Mutational analysis of a nanobody designed against a ketosteroid isomerase-like protein

The target was a ketosteroid isomerase-like protein from Actinomycetota.

Target sequence: MSATAPSLTDEQIFKATRDCIAAWNSLDVEATLATYTDDVVYNDPKTRGRIVGKDDLRRYLTKFFKVWDMQFTVVEEHRLAGQDAQLCMWDCRITHRAGGETITVSGMDICGVRGNQLCRDEAFMDTLPLEPLIAAQR

Starting nanobody, numbered sequentially like the target: QVQLVESGGGLVQPRGSLRLSCAASGFPTIVSIMSWYRQAPGKEREMVSTILSDGGAANYSDSVKGRFTISRDNAKNTVYLHMNSLKPEDTAVYYCNAINLYGHPWGQGTQVTVSS

In silico complex, binder last:
């Protein structure tokens, strides 16, 4: 096991994460899944816990991309010392796809990388700005 | 300025083979993800296969797994779909898609027809 010796360069870690962000911006479920390992661990504030593996993640993304149009812009990228991982800070323009205003939120992900894919993706953001948009659709 | 040009479609007999090509040009950075999709008459566009820029992590839909192979030649900026053991249900327009941070354009499509 090489847990104490990272195997990827900063450029490789940043590229894997940017590929994933590009796929999210395309709103294409299968293209997005291609940027994750089969055993990915994913979470964001709306998952209420961790999603493990591509099958469960496909179900989540399918529902998520039907509701939200999201366009991420990378703001900062910070390699985590001693790990094949980074903290990626972003801005995101978000629109509810049924209609309504577009808002901009900021957030970050901790992204772990194996090979050229994300094996860990933890998103952190303030979801309070989304609540009025969600309530308007009920 | 950005272009994706598919080629290699045509009429083929069942159990035959075809190789589709998609040449990418005009991209300012390396293309992150290249994919093949298809759309049969009256059906929604569906994923066929996807490949990341360094050739790893190829994915396939269940309907084509074991019969189709995606590959990529970065020197030619081209992605291929090698289709073997073709069936009438593979009849569709096949589209190439490229994804990077700047956009996710589609090609015009190439018709594949497998005679029944």
């Amino acid at each position: 096991m090489s847990a104490t010796a990272p195997s990827l360069t900063d450029e490789q870690i940043f590229k894997a994460t940017r590929d994933c962000i590009a796929a999210w911006n395309s709103l294409d479920v299968e293209a997005t899944l291609a940027t994750y390992t089969d055993d990915v661990v994913y979470n964001d504030p709306k998952t209420r816990g961790r999603i493990v593996g591509k099958d469960d993640l496909r179900r989540y993304l399918t529902k998520f991309f039907k509701v939200w149009d999201m366009q991420f812009t990378v703001v900062e990228e910070h390699r985590l010392a001693g790990q094949d991982a980074q903290l990626c800070m972003w801005d995101c323009r978000i629109t509810h796809r049924a209609g309504g205003e577009t808002i901009t939120v900021s957030g970050m992900d901790i992204c772990g990388v194996r090979g050229n894919q994300l094996c860990r993706d933890e998103a952190f953001m303030d979801t309070l700005p989304l609540e009025p948009l969600i309530a308007a659709q009920r | 300025q950005v272009q994706l040009v598919e080629s290699g479609g045509g009429l083929v007999q069942p159990r035959g083979s075809l190789r589709l090509s998609c040449a990418a040009s005009g991209f300012p950075t390396i293309v992150s993800i290249m994919s093949w999709y298809r759309q049969a008459p009256g059906k929604e566009r569906e994923m066929v296969s996807t490949i990341l820029s360094d050739g790893g992590a190829a994915n396939y839909s269940d309907s084509v797994k074991g019969r189709f192979t995606i590959s990529r030649d970065n020197a030619k900026n081209t992605v291929y779909l090698h289709m073997n053991s073709l069936k009438p249900e593979d009849t569709a327009v096949y589209y190439c898609n490229a994804i990077n941070l700047y956009g996710h354009p589609w090609g015009q499509g190439t018709q594949v027809t497998v005679s029944s």

All structures were computed rather than measured, and the effect of each mutation was inferred from how favorably a model rated the predicted interface.

The first variant changed the nanobody's isoleucine 30 to glutamate and aspartate 54 to serine. Ile30, in CDR1, had no stable contact with the target, while Asp54, in CDR2, was hydrogen bonded to the target's Asn116. The pair was predicted to be advantageous, and the variant became the template. Glu30 formed a salt bridge with the target's Lys15, Ser54 kept the bond to Asn116, and the nanobody's Leu52 gained contact with the target's Thr35. The new charge pair was a plausible source of the gain, although neither mutation was tested alone.

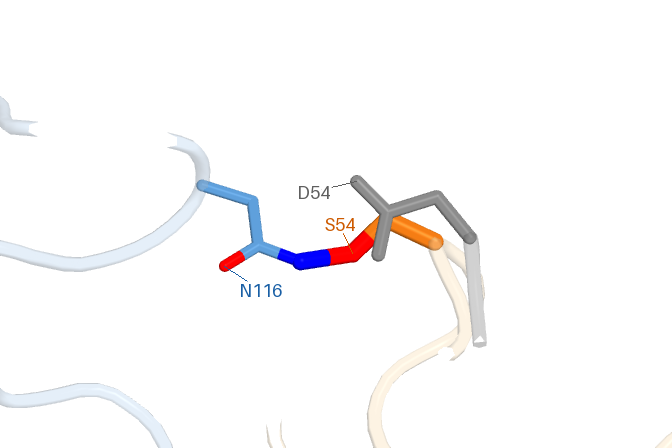
Aspartate 54 to serine beside the target's Asn116, with the old side chain in gray, the new one in orange and target residues in blue. These views use one predicted model apiece and draw its polar contacts as dashes; some don't hold up in repeat predictions, and the text doesn't count them.

Serine 32 to lysine was next combined with glycine 56 to serine. Ser32 had hydrogen bonded to the target's helical Asp19, and Gly56 only grazed its Asn116. Predicted affinity was much lower, and the nanobody could not be placed with confidence. Although lysine complements aspartate in charge, it may have been too long for this close contact.

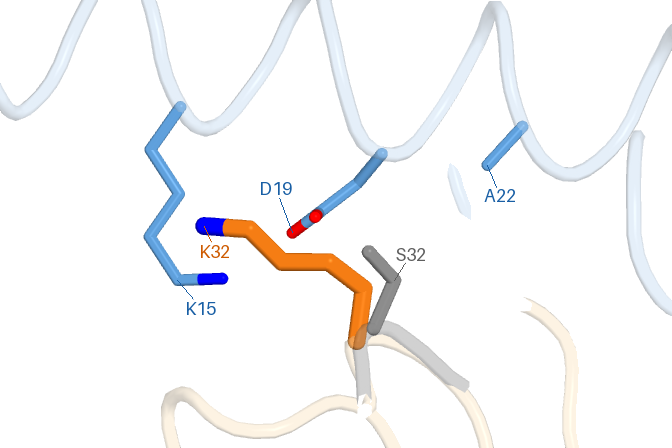
Serine 32 to lysine, overlaid on the template's pose near the target's Lys15, Asp19 and Ala22.

Two CDR1 mutations followed, glutamate 30 to lysine and isoleucine 33 to arginine. The original residues supplied the salt bridge to the target's Lys15 and a nonpolar contact with its Ala23. These mutations were expected to hurt severely, and no reliable complex emerged. Lys30 would have replaced attraction to Lys15 with repulsion, and Arg33 would have pressed a large charged group against a nonpolar patch.

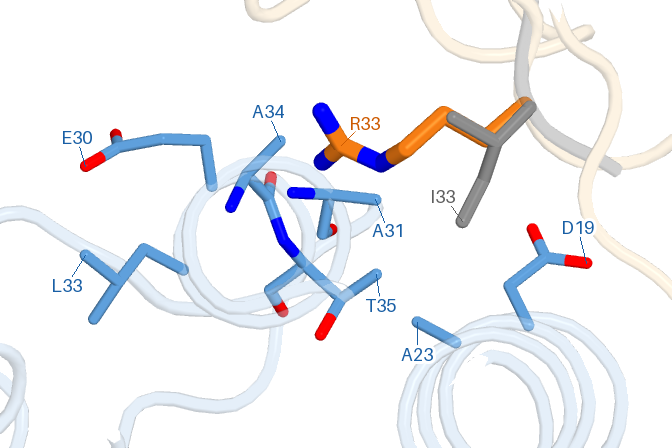
Isoleucine 33 to arginine, superimposed on the template's pose among target residues including Asp19, Ala23, Ala31 and Thr35.

Another variant carried serine 32 to asparagine and isoleucine 99 to tryptophan. Ser32 was bonded to the target's Asp19, and Ile99, in CDR3, lay against its Ala22 and Ser26. The combination was predicted to be highly damaging and left the binding mode uncertain. Asparagine can still donate a hydrogen bond, so the likelier difficulty was fitting a bulky indole against the target helix.

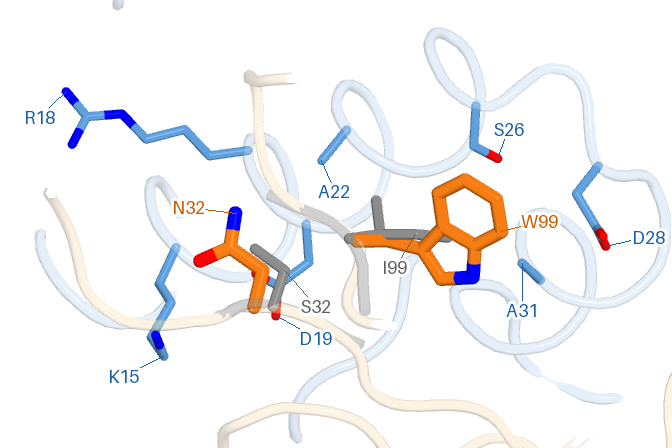
Isoleucine 99 to tryptophan and serine 32 to asparagine, with target residues including Asp19, Ala22 and Ser26.

Within CDR2, serine 54 was changed to lysine and asparagine 59 to serine. Ser54 had hydrogen bonded to the target's Asn116, and Asn59 had rested on its Ala34. Predicted affinity fell. Lys54 bonded to Asn116 through its backbone, Ser59 scarcely reached Ala34, and the nanobody's Ala57 lost contact with the target's Gln117. The loop appeared to sit less closely against the target.

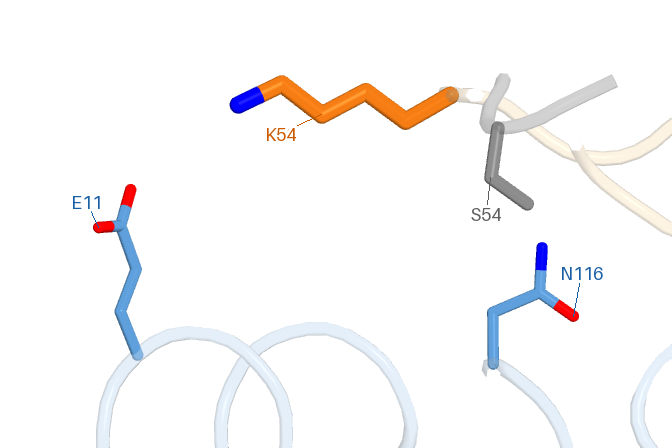
Serine 54 to lysine, with the target's Glu11 and Asn116.

Serine 32 to lysine was then paired with histidine 104 to threonine, altering the residues that met the target's Asp19 and Ser26, respectively. The variant was expected to bind far more weakly and had no dependable pose. Lys32 had now given this result with two different partner mutations, which suggested a poor fit beside Asp19, perhaps aggravated by the target's nearby Lys15 and Arg18.

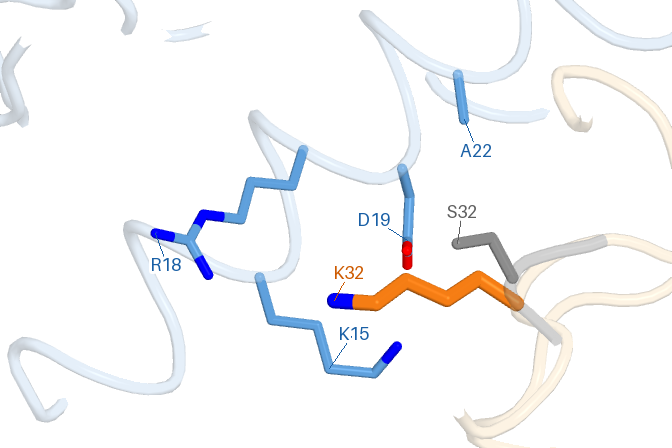
Serine 32 to lysine, laid onto the template's pose with the target's Lys15, Arg18, Asp19 and Ala22.

The next mutations were isoleucine 33 to valine and asparagine 97 to proline. Ile33 contacted the target's Ala23, whereas Asn97, at the base of CDR3, had no consistent partner. Together they were predicted to be damaging. Val33 touched the target's Ala31 instead of Ala23, and Pro97 remained out of contact. The shorter side chain may have filled the patch less well, or proline may have distorted the start of the loop.

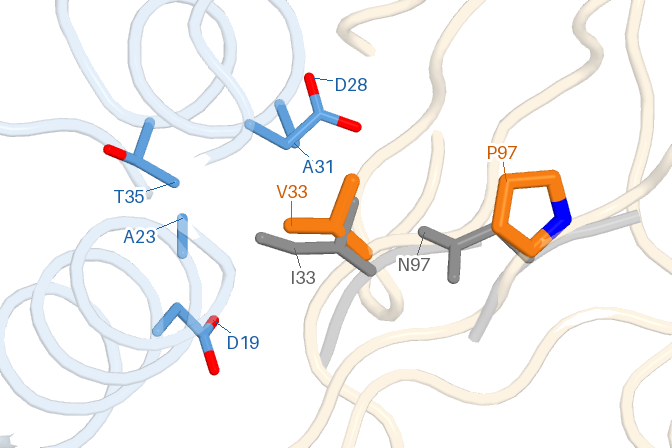
Isoleucine 33 to valine and asparagine 97 to proline, with target residues including Ala23, Asp28 and Ala31.

Serine 54 to aspartate, a reversion, was tested with histidine 104 to asparagine. Ser54 had bonded to the target's Asn116, and His104 had leaned on its Ser26. Predicted affinity dropped sharply. Both new residues kept their neighbors, but Asp54 made no hydrogen bond to Asn116. The result was consistent with a preference for a neutral residue at 54, although one lost bond hardly explained so large a change.

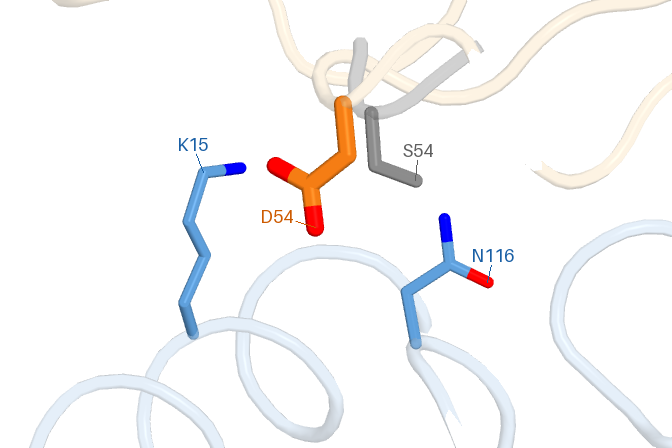
Serine 54 to aspartate, with the target's Lys15 and Asn116.

A further variant introduced serine 53 to tryptophan and glycine 56 to leucine. Ser53 was hydrogen bonded to the target's Lys15, while Gly56 lay at the margin of its Asn116. This pair was expected to hurt. Trp53 found no stable partner, and Leu56 only brushed Asn116. The nanobody's Ile33 and Leu52 gained contacts with the target's Ala31 and Asp19, respectively, but these apparently did not make up for the lost polar interaction.

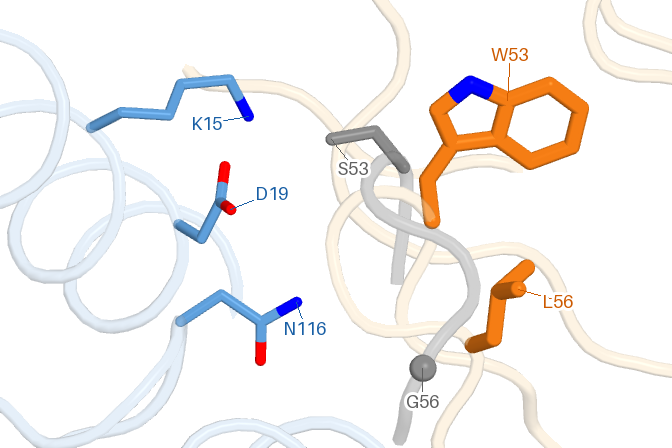
Serine 53 to tryptophan and glycine 56 to leucine, with the target's Lys15, Asp19 and Asn116.

Alanine 57 to asparagine was examined alongside asparagine 100 to threonine. Ala57 touched the target's Gln117, and Asn100 made only glancing contact with its Ala22. The mutations were predicted to be tolerated, with essentially no change, and the template was retained. Asn57 kept the Gln117 contact and added a hydrogen bond to the target's Asn116, while Thr100 stayed peripheral. The nanobody's Leu52 lost contact with the target's Thr35, possibly offsetting the new bond.

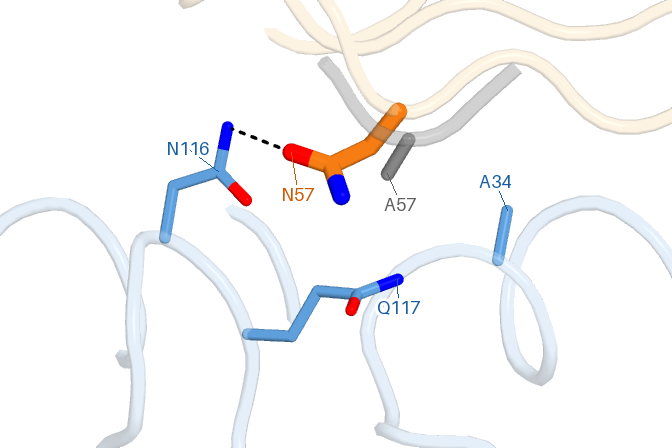
Alanine 57 to asparagine, with the target's Ala34, Asn116 and Gln117.

Glycine 55 and histidine 104 were then both mutated to serine. Gly55 had skimmed the target's Asn116, and His104 had contacted its Ser26. Predicted affinity was lower. Ser104 still met Ser26, Ser55 settled against Asn116, and the nanobody's Ile33 reached the target's Ala31. However, CDR2 lost the hydrogen bonds from Ser53 to Lys15 and Ser54 to Asn116, as well as the contact of Leu52 with Thr35. These losses suggested that the turn depended on the small size or flexibility of Gly55.

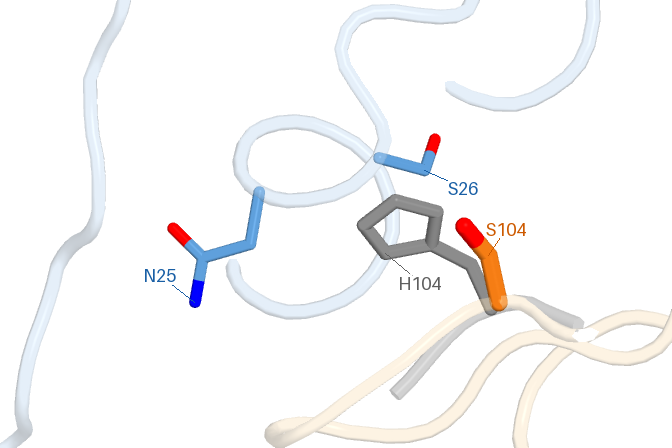
Histidine 104 to serine, with the target's Asn25 and Ser26.

Histidine 104 to serine was also combined with glycine 103 to serine. His104 lay on the target's Ser26, and Gly103 made no lasting contact. The variant was predicted to be advantageous and replaced the template. Ser104 preserved the Ser26 contact, Ser103 remained clear of the target, and the backbone of the nanobody's Leu101 gained a hydrogen bond to the target's Asn25. The benefit may therefore have come indirectly, from a better seated CDR3.

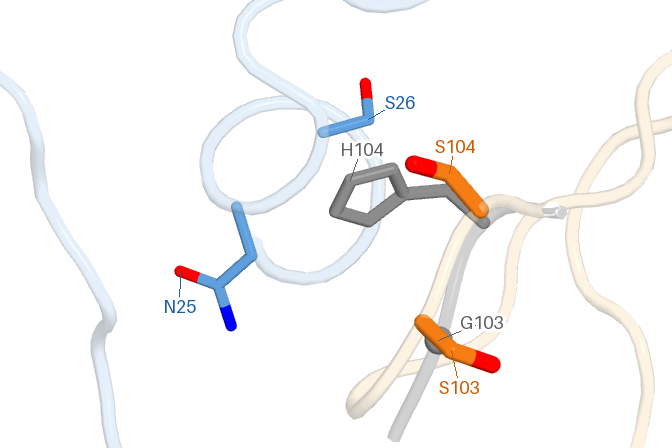
Histidine 104 to serine and glycine 103 to serine, beside the target's Asn25 and Ser26.

On this background, glutamate 30 was changed to arginine and leucine 101 to threonine. Glu30 paired with the target's Lys15, while Leu101 covered its Ile21 and Ala22 and bonded to its Asn25. The changes were expected to hurt. Arg30 formed a salt bridge with the target's Asp19 but lay close to the like charge of Lys15, which lost its bond to the nanobody's Ser53. Thr101 barely reached Ala22 and Asn25. Both charge repulsion and lost hydrophobic contact could have contributed.

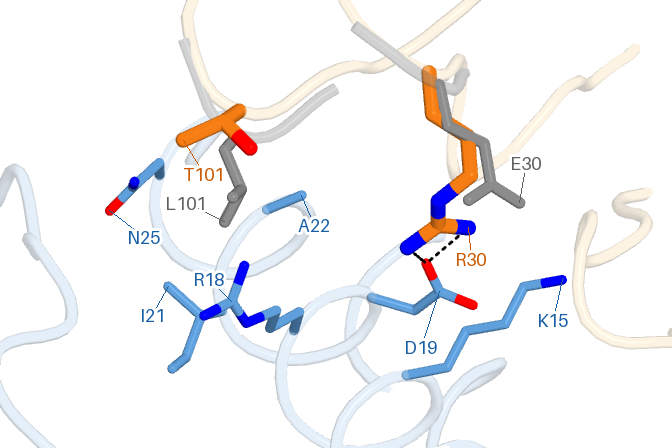
Leucine 101 to threonine and glutamate 30 to arginine, with target residues including Lys15, Asp19, Ile21, Ala22 and Asn25.

Asparagine 59 to leucine and serine 104 to proline altered the residues facing the target's Ala34 and Ser26, respectively. This variant was predicted to be severely damaging, and its placement on the target was unreliable. Proline may have forced CDR3 out of shape, or leucine may have suited the charged surroundings of Ala34 poorly.

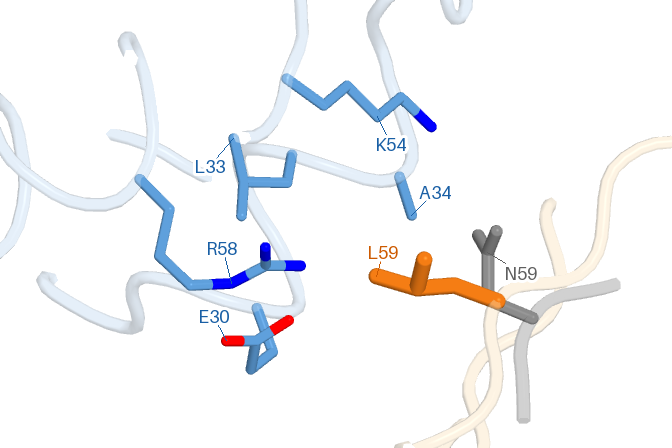
Asparagine 59 to leucine, with the target's Glu30, Leu33, Ala34, Lys54 and Arg58.

Serine 32 to asparagine was revisited with serine 54 to glutamine. The two serines had hydrogen bonded to the target's Asp19 and Asn116, respectively. Predicted affinity was higher, and the variant became the template. Asn32 kept the Asp19 bond and also touched the target's Ala22. Gln54 bonded to the backbone of the target's Gln12 and lay against Gln12, Lys15 and Asn116. Elsewhere in the nanobody, Ser53 exchanged its Lys15 bond for side-chain and backbone bonds to Asp19, Ile33 also met Asp19, and Asn59 left Ala34. The longer neutral amides seemed to engage the helix more fully, which also pointed to Trp99 as the problem in the earlier Asn32 variant.

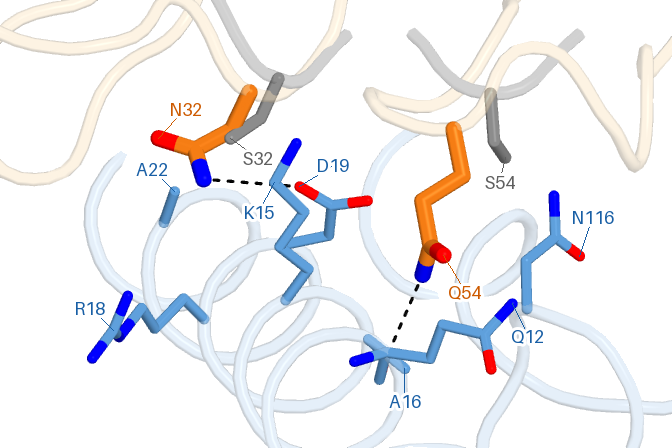
Serine 54 to glutamine and serine 32 to asparagine, with target residues including Gln12, Lys15, Asp19, Ala22 and Asn116.

Leucine 52 to aspartate was then tested with serine 53 to valine. Leu52 rested on the target's Ala34 and Thr35, and Ser53 made two hydrogen bonds to its Asp19. A large loss of affinity was predicted, with no credible binding mode. Aspartate would have placed a charge on a largely nonpolar patch, and valine lacked the hydroxyl that bonded to Asp19, so either could have been responsible.

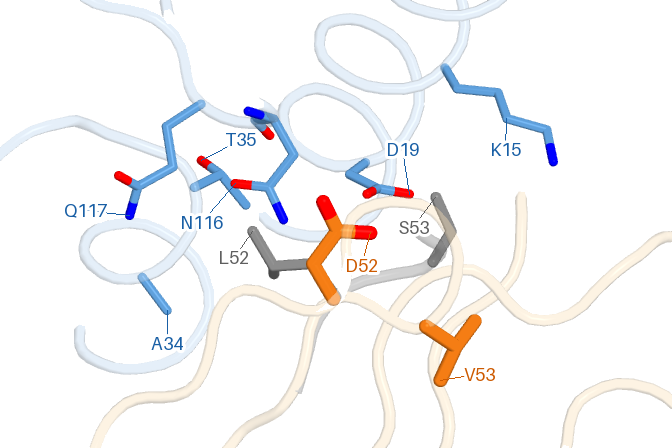
Leucine 52 to aspartate and serine 53 to valine, overlaid on the template's pose with target residues including Asp19, Ala34 and Thr35.

Asparagine 32 to serine was combined with glycine 56 to serine. Asn32 bonded to the target's Asp19 and touched its Ala22, while Gly56 lay just within reach of its Asn116. The pair was expected to hurt. Ser32 retained the Asp19 bond but lost Ala22, and Ser56 added no appreciable contact. This supported a role for the larger amide at 32, although replacing a turn glycine may also have carried a cost.

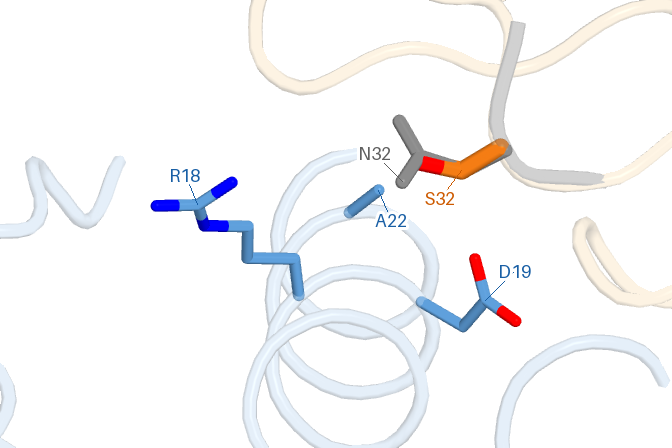
Asparagine 32 to serine, with the target's Arg18, Asp19 and Ala22.

The best design overall was the template carrying Glu30, Asn32, Gln54, Ser103 and Ser104. Its interface was modelled with confidence, and its predicted affinity was much higher than that of the starting nanobody.

Final sequence: QVQLVESGGGLVQPRGSLRLSCAASGFPTEVNIMSWYRQAPGKEREMVSTILSQGGAANYSDSVKGRFTISRDNAKNTVYLHMNSLKPEDTAVYYCNAINLYSSPWGQGTQVTVSS

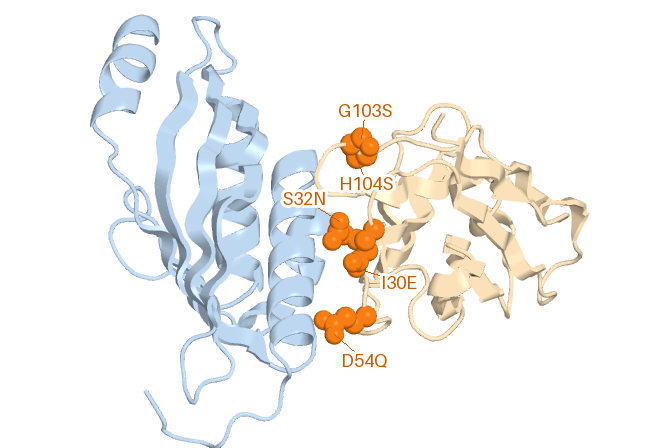
The final complex, with the target in pale blue, the nanobody in pale orange and the side chains that differ from the start as orange spheres.

The predictions favored a binder that met the target's helix from Gln12 to Ser26 with polar residues at one end and aliphatic residues at the other. These were an acid at nanobody position 30 for the target's Lys15, compact hydrogen bond donors at 32 and 53 for Asp19, and a neutral amide at 54 reaching Gln12. Isoleucine at 33 and 99 and leucine at 101 covered the target's Ile21, Ala22 and Ala23, while Leu52 covered Ala34 and Thr35. Serines at 103 and 104 accompanied a CDR3 backbone bond to the target's Asn25. The nanobody's Tyr37, Met47 and Thr50 contacted the target's Asp28, Glu30 and Ala34, respectively, but were never varied.

Because mutations were made in pairs, individual attributions remained tentative. With that caution, the predictions disfavored positive charge at nanobody positions 30 and 32, charge of either sign at 54, and charged residues at the nonpolar contacts of 33 and 52. They also argued against tryptophan at 53 or 99, shorter side chains at 33 or 101, proline at 97 or 104, and replacing the CDR2 glycines at 55 and 56.